# Nanobody mutations at the interface with an Enterococcus hirae protein

The target is the toxin Cry1Ac domain D-VI-related protein of Enterococcus hirae, possibly represented here by a single domain.

Target sequence: LESTNSVDSAVQNAVEAVEAVNNLFTDNTYTTLSPNTTTETIKEARTLILKAVGKCDIVHLSNLCKKAESLLALSVHL

Starting nanobody (VHH), numbered sequentially rather than by an antibody scheme: QVQLVESGGGLVQAGGSLRLSCAASGRISSDYSFGWFRQAPGKEREIVGAISLYYDSTYYADSVRGRVTISRDYAQNTVYLQMNSLKPEDTAVYYCAAVQYRGIARLRRPEKVAYWGQGTQVTVSS

In silico complex, binder last:
């Protein structure tokens, strides 16, 4: 039997993934990277997406991680 | 550049209540999140709950859910932990924590916390 805690944990995994992806950017326009964003924070976000399979929009979140990787590569050349 | 000072701890009988305060000073913005942690003797520091200033949302650990409330005072940069129906197993040092992060998930990982207070002792007698 699933408990209330089990349901809360699944919801929390989805929340964690979305938060990690959103914090890669300064806001939810997803146009500018947060100053704290690194290859490591992007890898962490990707890991969290995998933990939330079935509870989050994996394609959308993974595309945002890909965008963050692209933007990070551009910032190195500035 | 952020300092956290906890207060409000003490001795209370089982079934009683306490309100802890965390006064934050320094450069605080709406993209900060605050948490309360506790550490009982011989145990690992564990999250009690958290509040995101950005989303104005809260999280509570299963062990305290329904017995605690986290709130904030915007005017004084203070975060509160109201604890009710206290049990002897709630005895611990309680710590305020903070991180510049929109949302609470980072606070569930103590190694990701950016700022810690010094702690305040809560003792619940049976």

All structures and binding changes below are computational predictions, not experimental observations.

## 1. Y101F

Y101, in the binder's CDR3, rests against target E19 and N23 and hydrogen-bonds to the backbone of A20. Checked in silico, Y101F looks like an upgrade, and this candidate becomes the incumbent.

The phenylalanine gives up the hydrogen bond but lies against all three target residues, while binder R102 gains a hydrogen bond to target N28. This patch of helix seems to suit a plain aromatic ring better than one bearing a hydroxyl.

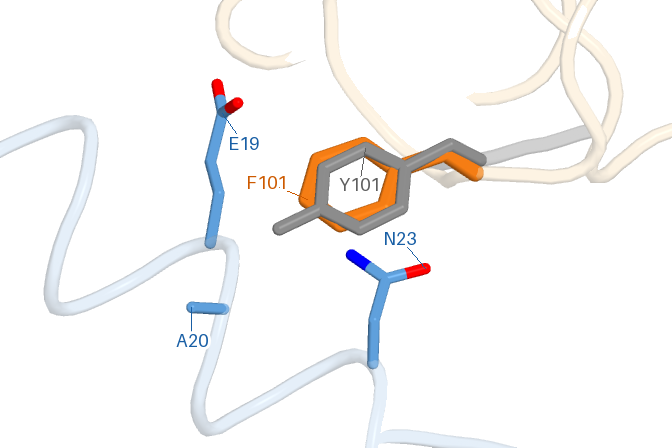
Y101F beside target E19, A20 and N23, with the old side chain in gray, the new one in orange and target residues in blue. In every panel, a dashed line is a polar contact in that particular model; the description keeps to bonds found in a majority of the models.

## 2. A105S

Binder A105, also in CDR3, touches target E16 and hydrogen-bonds through its backbone to E19. Predicted binding under A105S is improved, and the mutation is carried forward.

Serine keeps both contacts and adds a side-chain hydrogen bond to target E19. A hydroxyl offers the carboxylate a donor with little extra bulk, which probably explains the gain. The bond from binder R102 to target N28 disappears, so improvement does not require it.

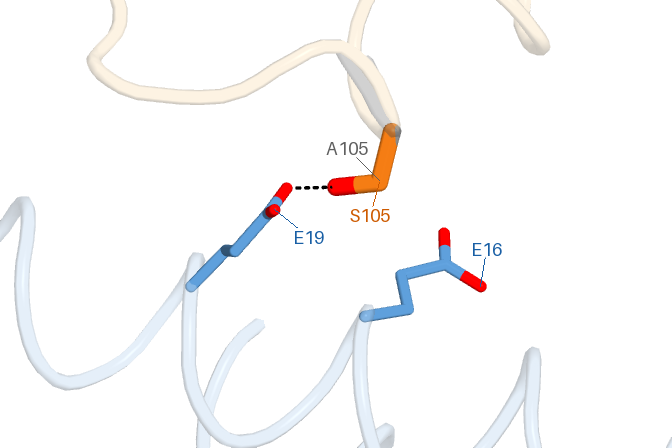
A105S with target E16 and E19.

## 3. Y55P and I104Y

Binder Y55, in CDR2, has no consistent contact with the target, and I104, in CDR3, only grazes target E19 in the incumbent. Introduced together, Y55P and I104Y produce a predicted gain in binding, and both are kept.

P55 likewise makes no lasting contact. Y104 hydrogen-bonds to target Q12, leans on V15 and forms a backbone hydrogen bond to E19, and the bond from binder R102 to target N28 returns. Tyrosine pairs a nonpolar ring with a polar tip, a plausible match for valine and glutamine, but this candidate cannot apportion credit between the mutations.

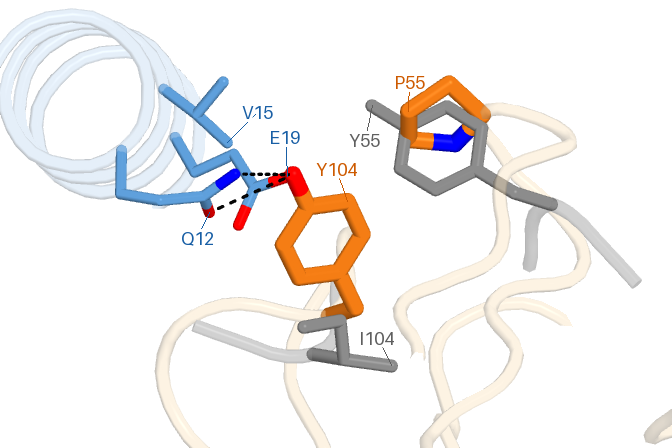
Y55P and I104Y, with target Q12, V15 and E19.

## 4. S105K

Binder S105 touches target E16 and bonds to E19 through both backbone and side chain. With S105K present, the binder's hold on the target is expected to loosen greatly, and serine stays.

No reliable bound arrangement emerges. Although a positive charge might seem to suit two glutamates, lysine is probably too long for a position so close to the target helix.

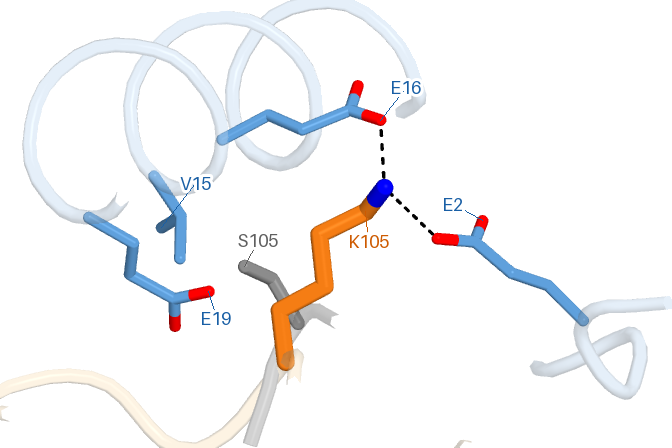
S105K with target E2, V15, E16 and E19.

## 5. Y59F

Y59, in the binder's CDR2, lies against target Q12. Checked in silico, Y59F looks about neutral, and the incumbent is unchanged.

Phenylalanine preserves the Q12 contact and also reaches target V7, without clear benefit. The tyrosine hydroxyl appears dispensable.

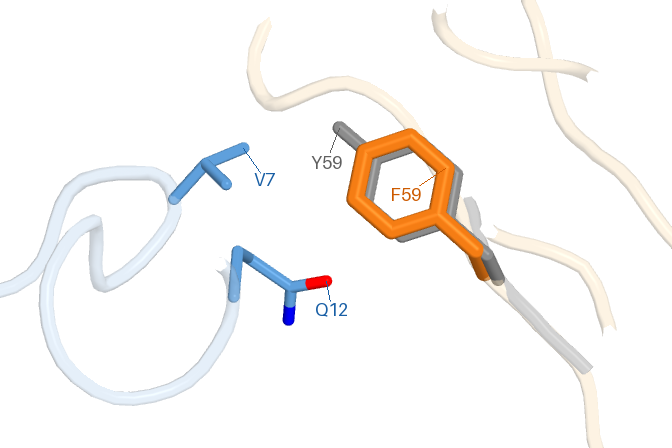
Y59F with target V7 and Q12.

## 6. R102V

In CDR3, binder R102 hydrogen-bonds to the backbone of target N22 and F25 and to N28. It also rests on N23 and bonds to it through its own backbone. Modelled binding under R102V is severely impaired, so arginine is retained.

The binder adopts a different pose, with V102 against target E44. Arginine's long, donor-rich side chain suits the backbone carbonyls where the target helix gives way to a loop. Valine has neither the reach nor the donors, which likely removes an anchor.

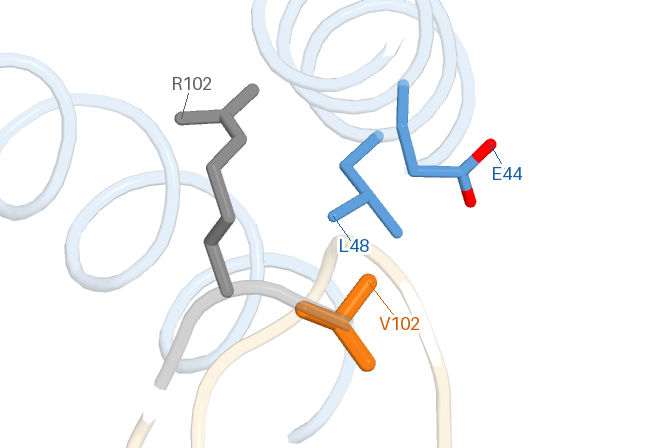
R102V with target E44 and L48, the earlier binder superposed on the candidate's pose.

## 7. Y59Q

Binder Y59 sets its CDR2 ring against target Q12. Introduced into the incumbent, Y59Q produces a large predicted loss in binding and is discarded.

The candidate cannot be placed on the target with confidence. Since phenylalanine is tolerated, the aromatic ring is probably what matters, either as a surface for Q12 or as support for the binder's own loops.

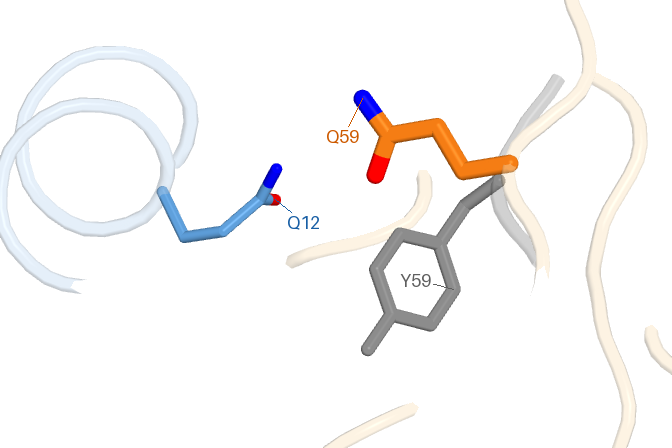
Y59Q with target Q12, the candidate superposed on the incumbent's pose.

## 8. S105N

Binder S105 sits against target E16, with its hydroxyl and backbone both bonded to E19. Given S105N, the binder's grip is predicted to weaken sharply, and the incumbent stands.

Asparagine retains the E16 contact and the backbone bond but loses the side-chain bond to E19, and binder Y104 no longer rests on target V15. Alanine also lacks that side-chain bond yet is accommodated, so the larger amide may be crowding the loop. As with lysine, size seems to be the obstacle.

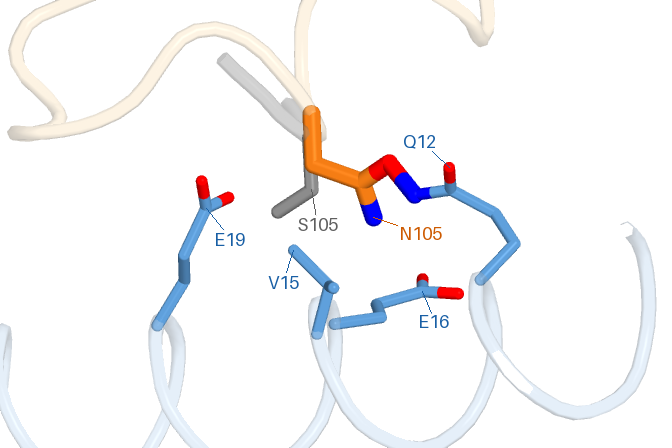
S105N with target Q12, V15, E16 and E19.

## 9. Y104I

Binder Y104 bonds to target Q12, covers V15 and makes a backbone bond to E19. Checked in silico, Y104I, which restores the starting residue while leaving P55 in place, looks like a downgrade and is not adopted.

Isoleucine keeps only the backbone bond. Binder Q100 gains a hydrogen bond to target N36, while R102 loses its bond to target N28. This reversion isolates a benefit from tyrosine, probably its reach to Q12 and V15, although the contribution of P55 remains unknown.

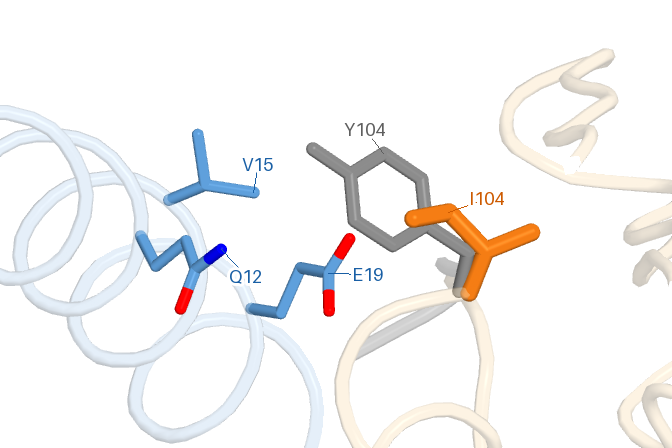
Y104I with target Q12, V15 and E19.

## 10. G103R

G103, in the binder's CDR3, makes only glancing contact with target E19. Computed binding under G103R is greatly impaired, and glycine remains.

No dependable pose is found, despite the opposite charge nearby. There may be no room for arginine, or the loop may need a backbone conformation that glycine adopts most easily.

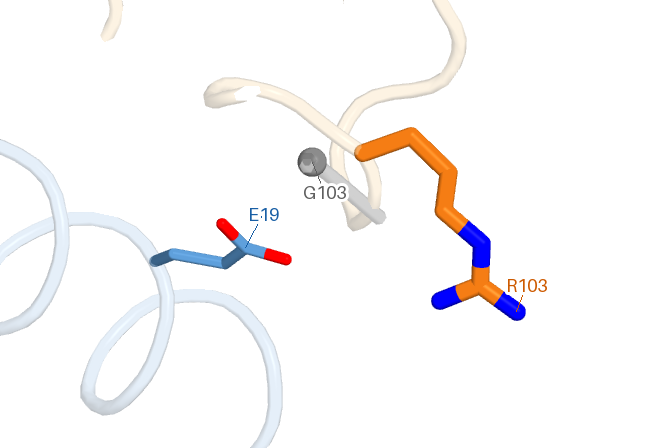
G103R with target E19.

## 11. F101W and R102M

Binder F101 lies against target E19 and N23, while R102 bonds to target N22, N23, F25 and N28. Introduced into the incumbent, F101W and R102M produce a steep drop in predicted binding, and neither is kept.

The complex has no well-defined arrangement. Methionine cannot reproduce arginine's side-chain hydrogen bonds, and tryptophan may be too bulky, but their effects cannot be separated.

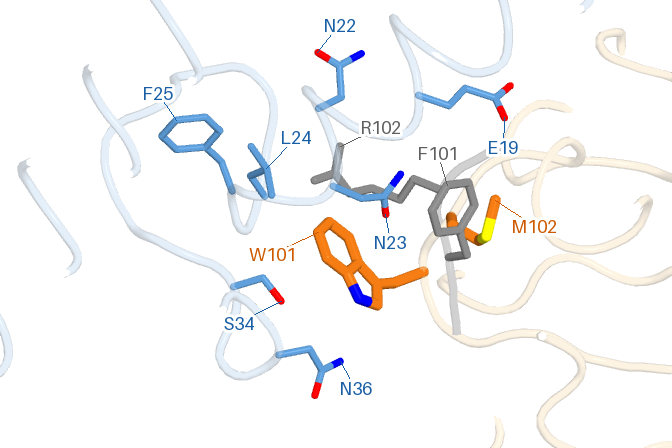
F101W and R102M superposed on the incumbent's pose, with target residues including E19, N22, N23 and F25.

## 12. G103S

Binder G103 just brushes target E19. Once G103S is present, the binder's hold is expected to slacken drastically, so the mutation is dropped.

The model settles on no convincing pose. Glycine's slight contact does not explain this, but the cost of both a small and a large side chain points to a requirement of loop shape or very tight space.

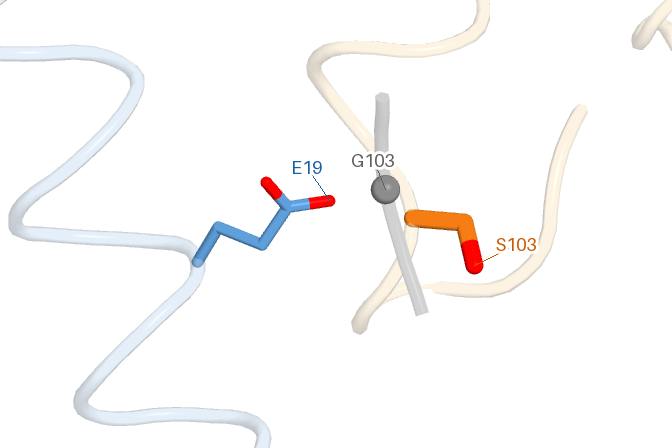
G103S with target E19.

## 13. R102G

Binder R102 engages target N22, N23, F25 and N28 at the helix end and adjoining loop. Checked in silico, R102G looks like a major downgrade, and the incumbent is retained.

No trustworthy binding mode remains. Deleting the side chain removes its hydrogen bonds and packing, and may also loosen CDR3. Together with valine, this supports an anchoring role for arginine.

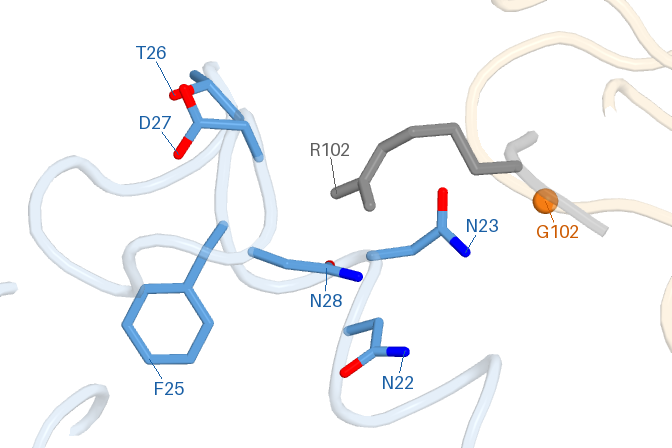
R102G superposed on the incumbent's pose, with target N22, N23, F25, T26, D27 and N28.

## 14. Y104D

Binder Y104 spans target Q12, V15 and E19. Predicted binding under Y104D is heavily impaired, and tyrosine stays.

The pose shifts, and aspartate sits near the negative charge of target E19. Binder R102 loses its bond to target N28, and binder R108 its contact with target Q12. Repulsion probably compounds the loss of the ring.

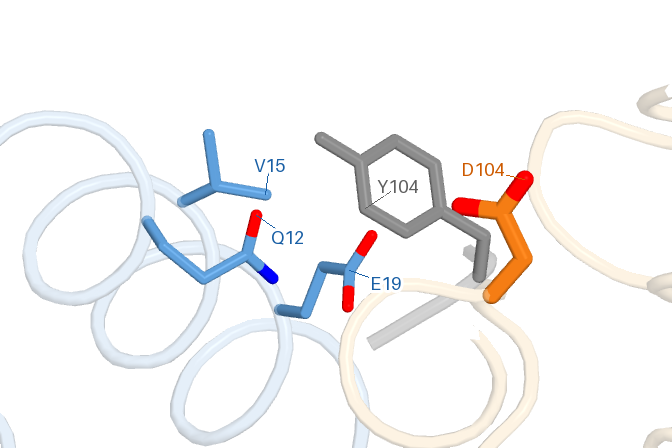
Y104D with target Q12, V15 and E19.

## 15. R102K and Y104V

Binder R102 bonds to target N22, N23, F25 and N28, and binder Y104 contacts target Q12, V15 and E19. Introduced into the incumbent, R102K and Y104V produce a large computed loss in binding, and both are set aside.

Lysine reproduces arginine's contacts except the one to N28, whereas valine keeps only the backbone bond to E19. Binder R108 gains a hydrogen bond to target Q12. Losing the tyrosine plausibly contributes, as it does with isoleucine, but lysine is not tested alone and may share the cost.

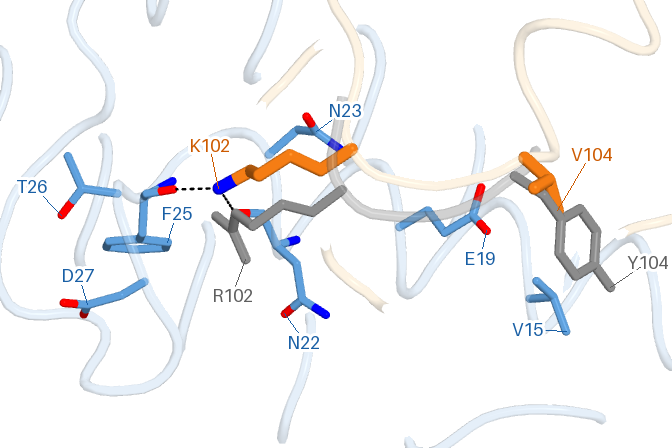
R102K and Y104V with target residues including V15, E19, N22, N23 and F25.

## 16. F101L

The ring of binder F101 rests against target E19 and N23. With F101L in place, the modelled hold on the target loosens substantially, and phenylalanine is kept.

Leucine touches only N23. Binder R108 gains a hydrogen bond to target Q12, but the R102 bond to target N28 and the salt bridge from binder K112 to target E44 are lost. Hydrophobicity alone seems insufficient, and a flat ring may be needed to seat CDR3.

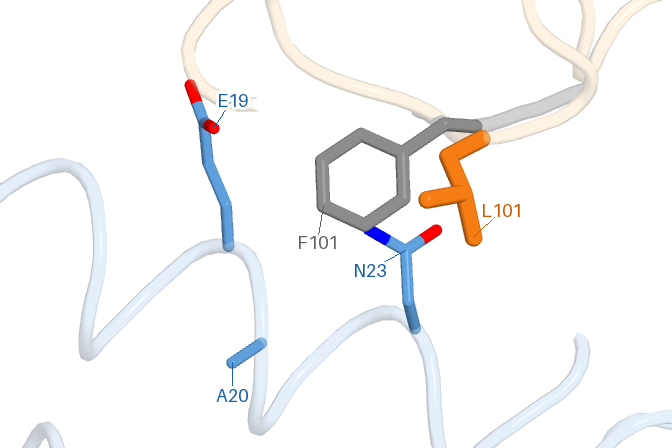
F101L with target E19, A20 and N23.

## 17. K112R

K112, late in the binder's CDR3, forms a salt bridge with target E44. Checked in silico, K112R looks essentially equivalent and does not displace the incumbent.

Arginine forms the same salt bridge, suggesting that either positive side chain serves here.

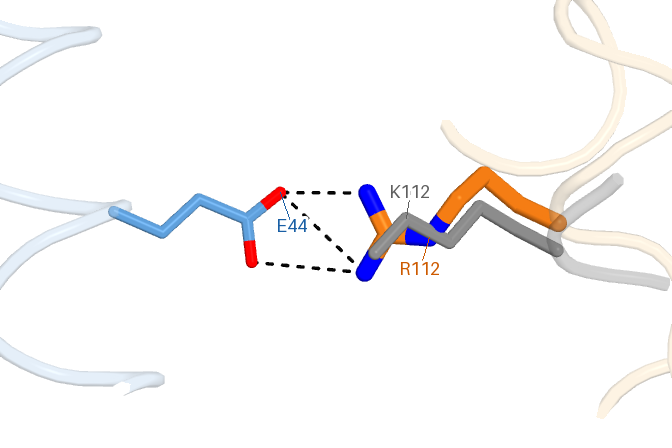
K112R with target E44.

## 18. Y104R

Binder Y104 lies over target V15, between its hydrogen-bond partners Q12 and E19. Binding under Y104R is predicted to be badly impaired, and the incumbent stands.

The candidate has no credible pose. Length and a charge opposite to E19 apparently cannot replace tyrosine's rigid ring and hydroxyl, consistent with the other substitutions here.

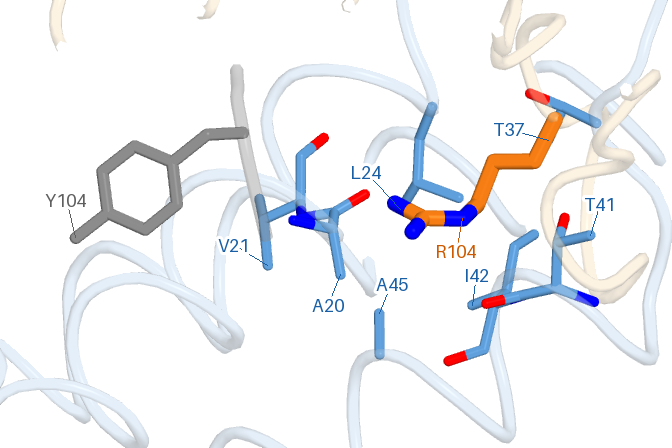
Y104R superposed on the incumbent's pose, with target residues including A20, V21, L24, T41 and I42.

## Final design and target preferences

The best design is candidate 3, carrying Y55P, Y101F, I104Y and A105S. Its interface is modelled with confidence, and its predicted binding is far better than that of the starting nanobody.

Final sequence: QVQLVESGGGLVQAGGSLRLSCAASGRISSDYSFGWFRQAPGKEREIVGAISLYPDSTYYADSVRGRVTISRDYAQNTVYLQMNSLKPEDTAVYYCAAVQFRGYSRLRRPEKVAYWGQGTQVTVSS

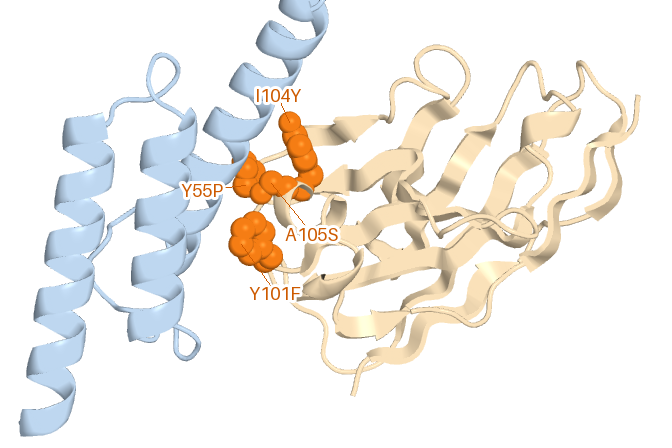
The final complex, with the target in pale blue, the binder in pale orange and side chains that differ from the start as orange spheres.

The predictions favor an interface carried by binder positions 101 to 105, laid along the target helix from Q12 to N23 and reaching the loop beyond. They favor phenylalanine at 101 against target E19 and N23, arginine at 102 for the backbone of target N22 and F25, and glycine at 103. Tyrosine at 104 suits target Q12 and V15, and serine at 105 supplies a compact donor for target E19.

Around this core, the predictions favor an aromatic ring at binder position 59 against target Q12, and accept lysine or arginine at 112 opposite target E44. Binder R108 also touches target Q12, binder R109 forms a salt bridge with target E16, and binder framework residue D62 lies near the like-charged target D8, but none of these is varied.

The predictions disfavor side chains at binder position 103, residues larger than serine at 105, loss of the rings at 59, 101 or 104, short uncharged residues at 102, and negative charge at 104. Although the target surface is acidic, adding positive charge at 103, 104 or 105 is strongly disfavored, suggesting that fit matters more than charge along this helix.